Target, primosomal replication protein N from Alteromonadaceae (possibly one domain of it): MFENSLVIAGQIASQPVRKTSPAGIEHCYLVLEHSSEQLEAGLVRRVWCKIRVIASGQPITTQTNNLQLGMAIRVTGFIQRQEMASGVAQLVIHAKQIERLD

Starting binder, a 122-residue nanobody (VHH): EVQLQASGGGLVQAGGSLRLSCAASGSDFGIISMAWYRQSPGKERELVAKSDGLGNYYADSVKGRFTISNDAAKNTVDLQMNSLKPEDTAVYYCNAQVIKVDYDRIDEEDVWGQGTQVTVSS

The predicted pose of the binder on its target:
Amino acid sequence: MFENSLVIAGQIASQPVRKTSPAGIEHCYLVLEHSSEQLEAGLVRRVWCKIRVIASGQPITTQTNNLQLGMAIRVTGFIQRQEMASGVAQLVIHAKQIERLD
Amino acid sequence: EVQLQASGGGLVQAGGSLRLSCAASGSDFGIISMAWYRQSPGKERELVAKSDGLGNYYADSVKGRFTISNDAAKNTVDLQMNSLKPEDTAVYYCNAQVIKVDYDRIDEEDVWGQGTQVTVSS
Repeated sequence: MFENSLVIAGQIASQPVRKTSPAGIEHCYLVLEHSSEQLEAGLVRRVWCKIRVIASGQPITTQTNNLQLGMAIRVTGFIQRQEMASGVAQLVIHAKQIERLD
Repeated sequence: EVQLQASGGGLVQAGGSLRLSCAASGSDFGIISMAWYRQSPGKERELVAKSDGLGNYYADSVKGRFTISNDAAKNTVDLQMNSLKPEDTAVYYCNAQVIKVDYDRIDEEDVWGQGTQVTVSS
């Protein structure tokens, strides 16, 4: 059993989408845009990326209340591969904790 | 399916004004950004203005004359075009980048509206 934990912060880069599955589980979907400067090999690297975020079920969906495009948040969770219809795989973070940064 | 509906084009004399409007509709989607592009005969489609969660962005050729505005509650983006010049004559296209939810998947899509003609006469 291997560890899978990611912490990343950024700005919400999409309107959140909320949907309840047939099983009655609430979900919130959004894109997070991250930018930072990281020290690597003694040098500063400018980092930019987008990551898809899915928050599923309670208690995490309570933390998604009132999230809007442009808000700054920190997401803690695990990453999973998502296969797209095109056959191209993308990484998604499944949120265990979402924290507003204001 | 996400659809974009654009309106507001037409014929105007140089120095005049027009306002374009674009609305996004559909289910299970969220806006990343909305933008206006234009294409003149014999030229490639070019970005005119874009609005996202970080701000508004303009092509140099329209700065100070055009204003993009976003209404997130209505999923609409408008382009106010002032001090129009014959060089602004083009087909204007609304564009949106969106997230779409299909079952438990989240995808990004680039969606285009049908063009609307803007003609500026001398």

The site is made mostly of target strands and their adjoining loops. In CDR1, binder D28 forms a salt bridge with target K19, I31 hydrogen-bonds through its backbone to target Q15, and I32 rests on target S14. Framework A72 and N75 also bond to target Q15. In CDR3, I99 and V101 cover target V17, I106 lies among target Y29, L30, R52 and I54, and R105 and D107 reach target Q82 to M84.

Numbering is sequential along each chain rather than by an antibody scheme, and substitutions are always in the binder. Every structure and outcome here is computed, and none has been measured. Each variant is built on and compared with the incumbent, the best design so far.

Against the starting design, F29N with I31P is predicted to be far worse, and is not kept. The model cannot place this variant reliably. In CDR1, F29 only grazes target V17, whereas I31 holds target Q15 through its backbone. Proline has no amide hydrogen and restricts the backbone, which could disrupt that pairing, though losing the aromatic ring at 29 may also unsettle the loop.

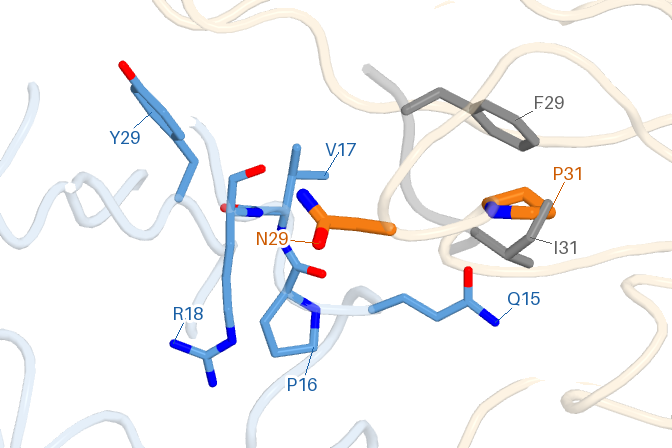
F29N and I31P laid onto the earlier pose near target Q15 and V17, with old side chains gray, new ones orange and target residues blue. The close-ups each come from a single predicted structure, whose polar contacts are dashed; the description keeps to bonds found in a majority of the models.

The model suggests that L54R with R105Y leaves affinity far higher than before, and this variant becomes the incumbent. In CDR2, R54 only skims target Q11 and E33, as leucine did, though its charge complements the glutamate. In CDR3, Y105 stays against target Q82 and bonds to the backbone of target A85 instead of E83. Binder D102 and Y103 also engage target K19, and I99 reaches target Y29. Neither substitution can be credited alone.

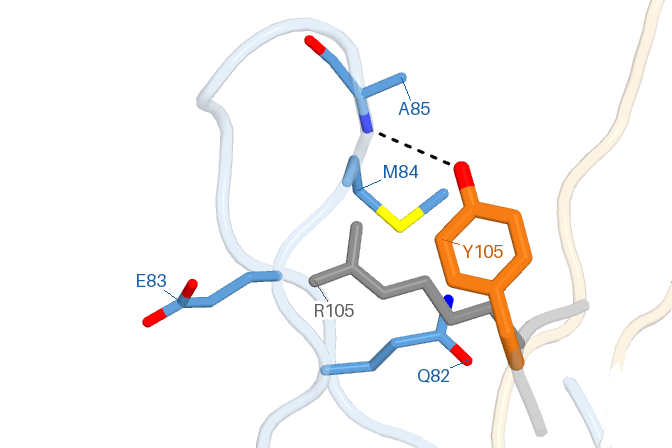
R105Y beside target Q82, E83, M84 and A85.

With V101L and Y103F in CDR3, the modelled complex weakens greatly, so the incumbent stays. L101 keeps valine's contacts with target V17 and Y29 and adds K19. Y103 lay along target K19, S21 and P22 with a backbone bond to target Y29, but F103 finds no lasting contact, and binder D102 loses its salt bridge. The larger residue at 101 may displace the loop, or the less polar ring at 103 may sit poorly.

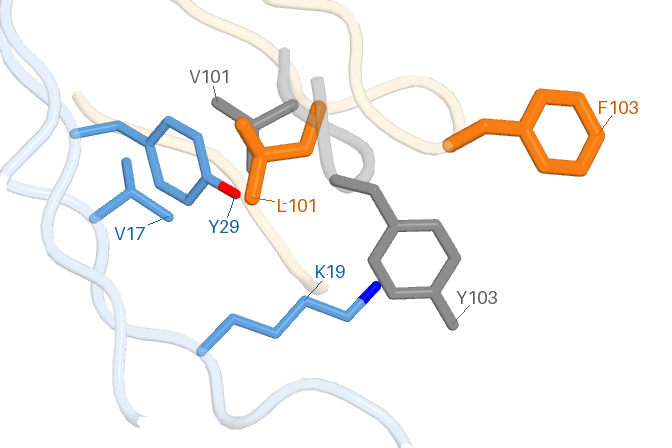
V101L and Y103F near target V17, K19 and Y29, with the old binder laid onto the new pose.

What happens to predicted binding with D104W and I106F is that it stays about level, and the incumbent is unchanged. W104 gains a backbone bond to target Q82, which aspartate only brushed. F106 fills much the same patch as isoleucine, adding target V31 while giving up V92 and its own bond to Q82. Binder Y103 loses some grip as well. The gains and losses plausibly cancel.

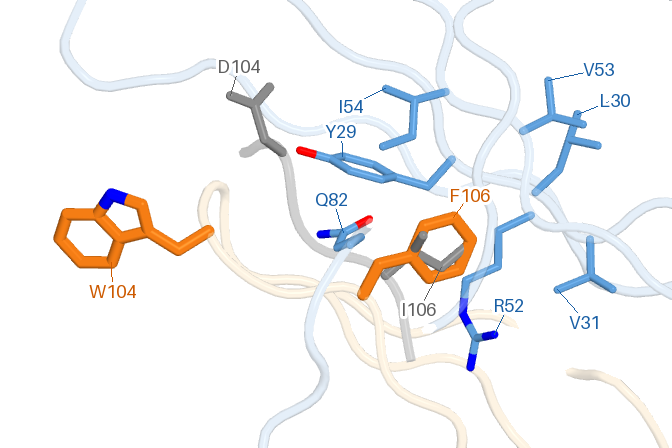
D104W and I106F among target Y29, V31, R52, I54 and Q82.

In the prediction, D52E with G53S appears to be neutral, and neither is carried forward. Both original CDR2 residues sit at the fringe of target L69. E52 drops out of contact, while S53 settles against that leucine. There seems to be room for a small side chain at 53, without a net benefit in this pairing.

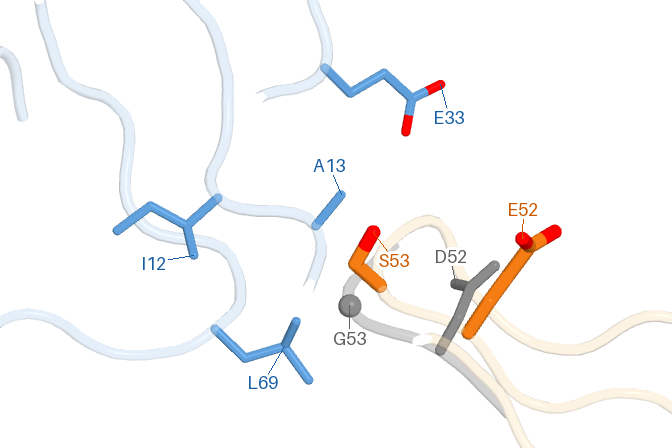
D52E and G53S near target I12, A13, E33 and L69.

Against the incumbent, Y103D with E108L is predicted to be equivalent, so it is set aside. D103 keeps the backbone bond to target Y29 but loses the ring's contacts. L108 cannot form the salt bridges that E108 made with target K50 and R52, and the bridge from binder D102 also goes. A new bond from binder D104 to target Y29 may compensate, but the contacts do not fully explain why so much loss is tolerated.

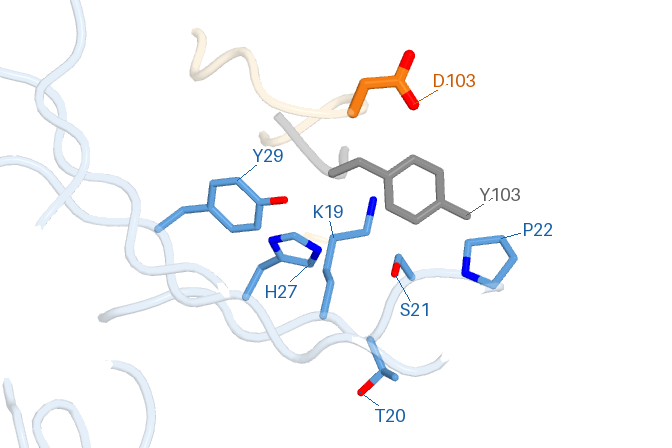
Y103D near target K19, S21, P22 and Y29.

The model suggests that I32V with I106L leaves affinity lower than before, and the incumbent stands. V32 still touches target S14. L106 retains target Y29 and R52 but loses L30, I54 and V92, along with the backbone bonds to R52 and Q82. Leucine is the same size as isoleucine but branches farther from the backbone, so shape may matter at 106, although the smaller residue at 32 could contribute.

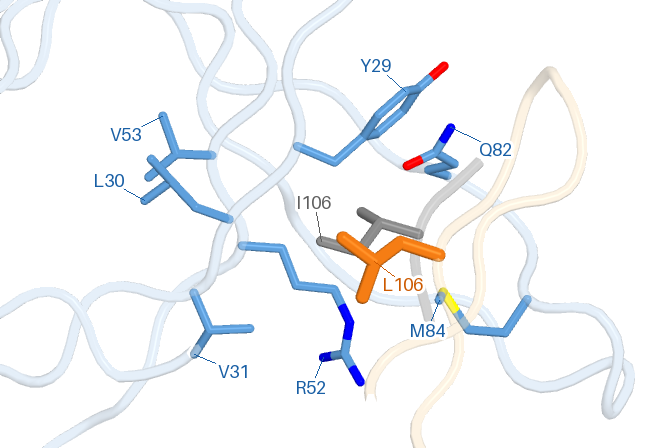
I106L near target Y29, L30, R52 and Q82.

With V101F and Y103W, the modelled complex weakens sharply, and the variant is dropped. F101 still meets target V17 and Y29, and W103 spreads over target K19 to P22 without the backbone bond to Y29. Nearby, binder I99 comes away from target S14, V17 and Y29. As with V101L, extra bulk at 101 may shift the loop, but position 103 changes in both variants too.

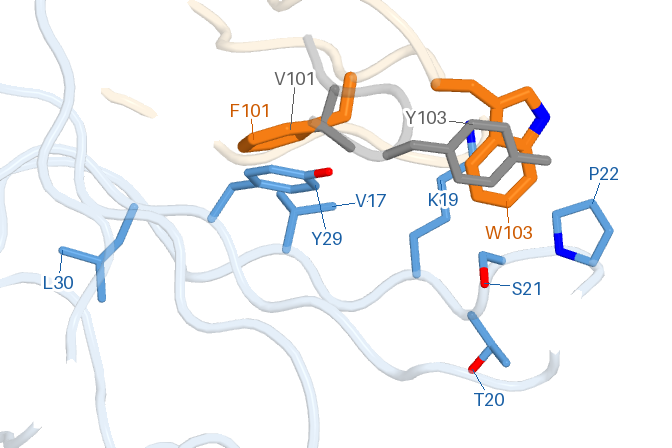
V101F and Y103W near target V17, K19 to P22, and Y29.

What happens to predicted binding with Y103N and D104N is that it holds roughly steady, leaving the incumbent in place. N103 keeps only a glancing contact with target K19, while N104 bonds to target Y29. Binder D102 again loses its salt bridge. Together with Y103D, this suggests that the ring at 103 is dispensable, at least when 104 picks up the bond to target Y29.

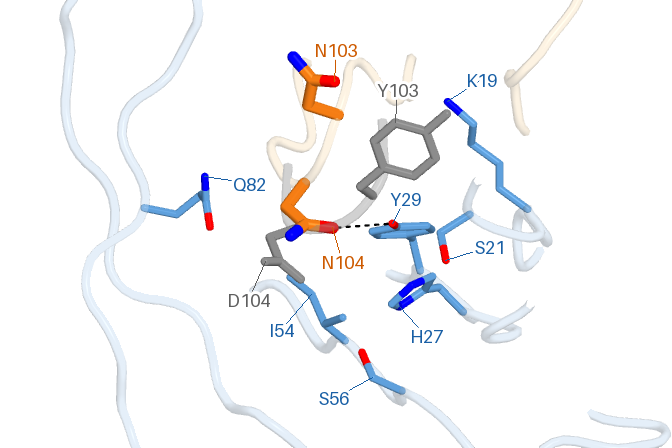
Y103N and D104N near target K19, S21, Y29 and I54.

In the prediction, G53A with Y105R appears to boost binding, and this variant takes over as the incumbent. A53 sets its methyl against target L69 and gains a backbone bond to target Q11, plausibly anchoring CDR2 better than flexible glycine. R105 restores the starting residue and its bond to the backbone of target E83. The design improves without the tyrosine, which hints that the retained R54 mattered in the earlier gain.

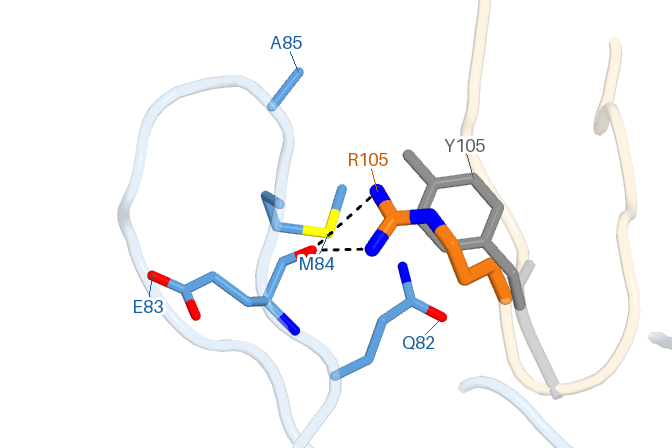
Y105R beside target Q82, E83, M84 and A85.

Against the incumbent, D28M with I99L is predicted to be far worse, and is discarded. M28 still touches target K19 but has no charge to pair with it, and binder D102 loses its bridge to the same lysine. L99 shifts from target V17 toward Y29, L30 and V31, while binder I106 loses its backbone bond to target R52. The unpaired lysine and a displaced CDR3 are both plausible causes.

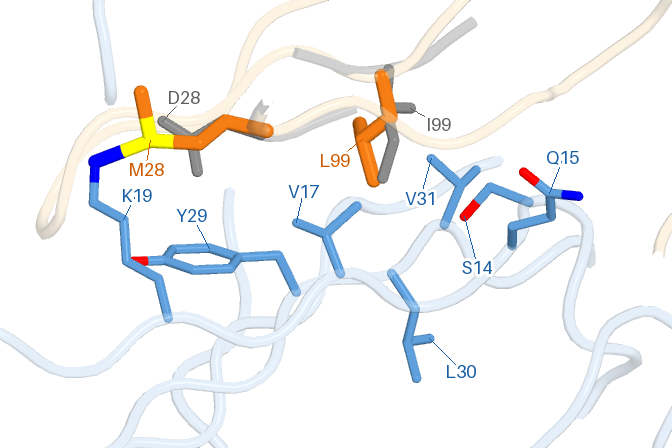
D28M and I99L near target S14, V17, K19, Y29 and V31.

The model suggests that I32L with I106P leaves affinity far lower than before, so the incumbent remains. L32 adds target A13 and V31 to its contact with S14. P106, however, loses target R52 and I54 and the backbone bonds to R52 and Q82, and binder A53 leaves target L69. Proline's constrained backbone is a likely liability at a position that bonds through its main chain, though it is not tested alone.

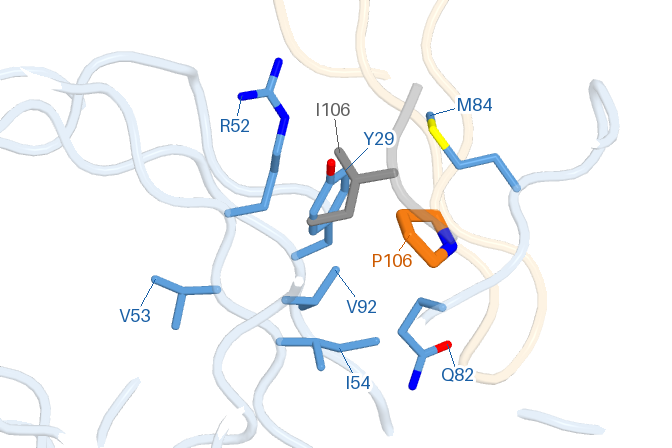
I106P near target Y29, R52, I54, Q82 and M84.

With R54F and I106V, the modelled complex weakens greatly, and the variant is not adopted. In the incumbent, R54 now forms a salt bridge with target E33. F54 lies against target Q11, A13 and E33 but cannot pair with the charge. V106 keeps isoleucine's partners and backbone bonds, so the lost bridge is the more visible explanation, although valine's smaller volume may also cost something.

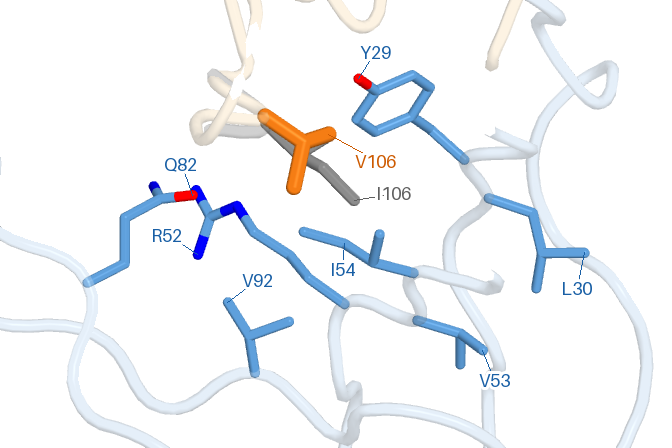
I106V among target Y29, R52, I54 and Q82.

What happens to predicted binding with I32E and A53D is that it falls steeply, and the incumbent is retained. No dependable pose emerges. I32 lay against target S14 and A53 against target L69, so both substitutions put a carboxylate where a nonpolar side chain sat. The cost of stripping water from those charges is a reasonable, unconfirmed explanation.

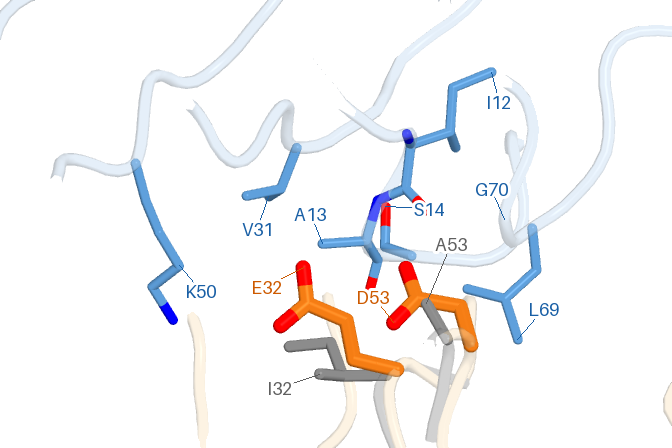
I32E and A53D laid onto the earlier pose near target A13, S14, V31 and L69.

In the prediction, D28Y with R54K appears to compromise binding severely, and neither is kept. Here too the binder has no well-defined placement. Tyrosine removes the charge that pairs with target K19. Lysine keeps the charge facing target E33 but lacks arginine's reach and broad bonding group. The result echoes D28M and R54F without showing which position matters more.

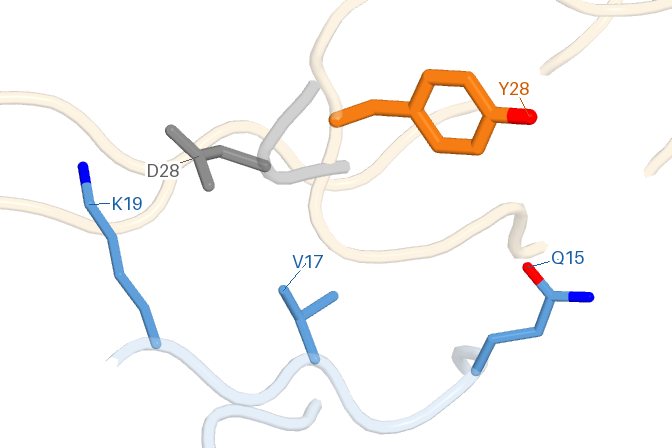
D28Y laid onto the earlier pose near target Q15, V17 and K19.

Against the incumbent, I32M with D104L is predicted to be better, and this variant replaces it. M32 keeps target S14 and extends to V31. L104 rests against target I54, which aspartate only grazed, and the backbones of binder L104 and D102 take over bonding to target Y29 from Y103. A nonpolar side chain plausibly suits that isoleucine. L32 also reached target V31 in a much poorer variant, so that contact is no guarantee.

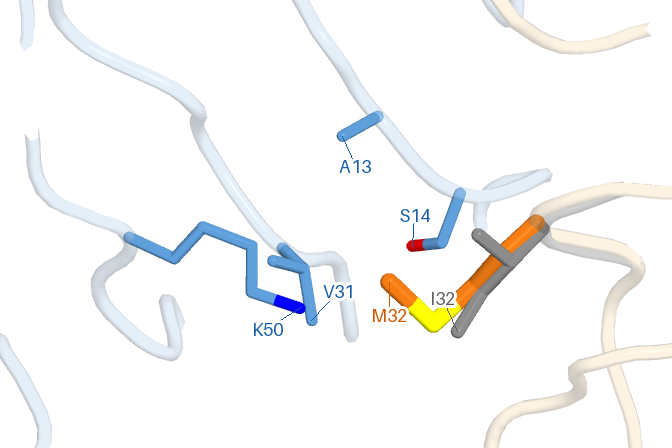
I32M near target A13, S14, V31 and K50.

The model suggests that I31Y with R105Y leaves affinity lower than before, and the incumbent holds. Y31 preserves the backbone bonds to target Q15 but not the close packing, and binder N75 loses its bond there. Y105 touches target Q82 without bonding to the E83 backbone, while binder D102 and L104 release target Y29. R105Y was earlier part of a large gain, so either its effect depends on context or its partner substitution dominates.

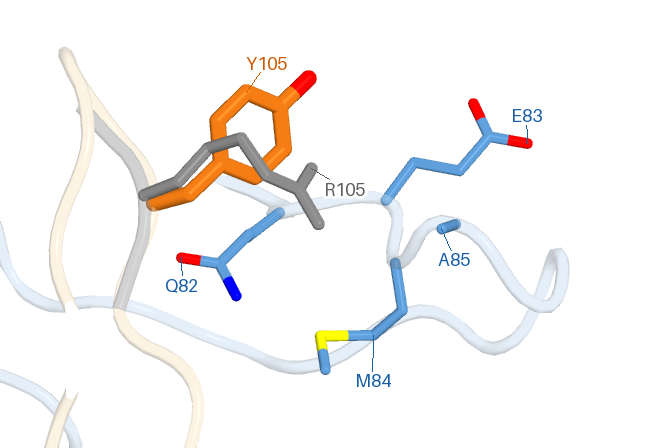
R105Y alongside target Q82, E83, M84 and A85.

With D102H and I106W, the modelled complex weakens, and the incumbent is kept. H102 gives up both the salt bridge with target K19 and the backbone bond to Y29, ending up loosely near target A85. W106 adds target L30 and V31 and bonds to Q82 through its side chain, but loses I54 and isoleucine's backbone bonds. The large ring may push CDR3 out of position, though histidine could share the blame.

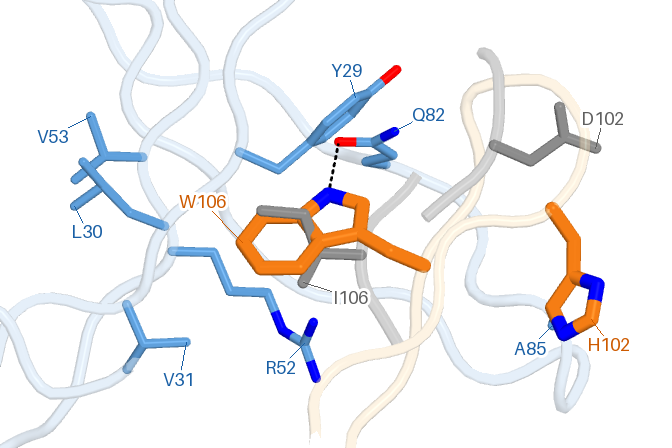
D102H and I106W near target Y29, V31, R52, Q82 and A85.

The best design overall carries I32M, G53A, L54R and D104L, with R105 back as it began. It is predicted to bind far better than the start, with a confidently modelled interface.

Final binder: EVQLQASGGGLVQAGGSLRLSCAASGSDFGIMSMAWYRQSPGKERELVAKSDARGNYYADSVKGRFTISNDAAKNTVDLQMNSLKPEDTAVYYCNAQVIKVDYLRIDEEDVWGQGTQVTVSS

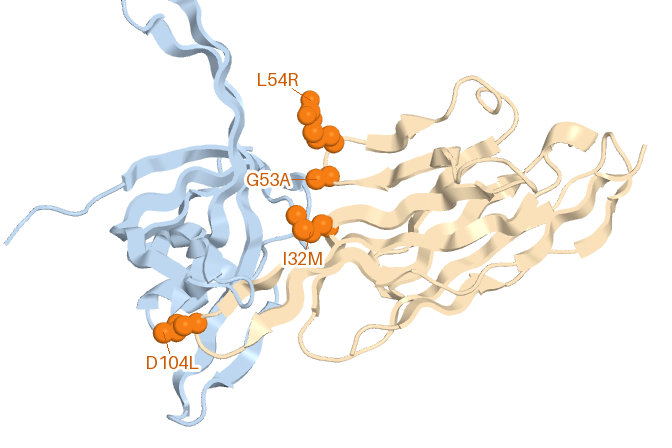
The final complex, with the target pale blue, the binder pale orange and side chains that differ from the start as orange spheres.

Substitutions come in pairs throughout, so preferences at single positions are inferences. The predictions favor a CDR3 of moderately sized aliphatic side chains: I99 and V101 over target V17, L104 against target I54, and I106 among target Y29, R52 and I54, with backbone bonds to target Y29, R52 and Q82. In CDR1 they favor I31 at target Q15 and flexible, nonpolar M32 across target S14 and V31. In CDR2 they favor a small, uncharged residue at 53 beside target L69.

Around these contacts, the predictions favor complementary charges, chiefly binder D28 facing target K19 and binder R54 facing target E33. The bridges from binder D102 and E108 look more expendable, and 103 accepts small polar residues. The changes to avoid, going by the computed outcomes, are proline at 31 or 106, acids at 32 and 53, more bulk at 101, leucine in place of isoleucine at 99 or 106, and replacement of D28 or R54.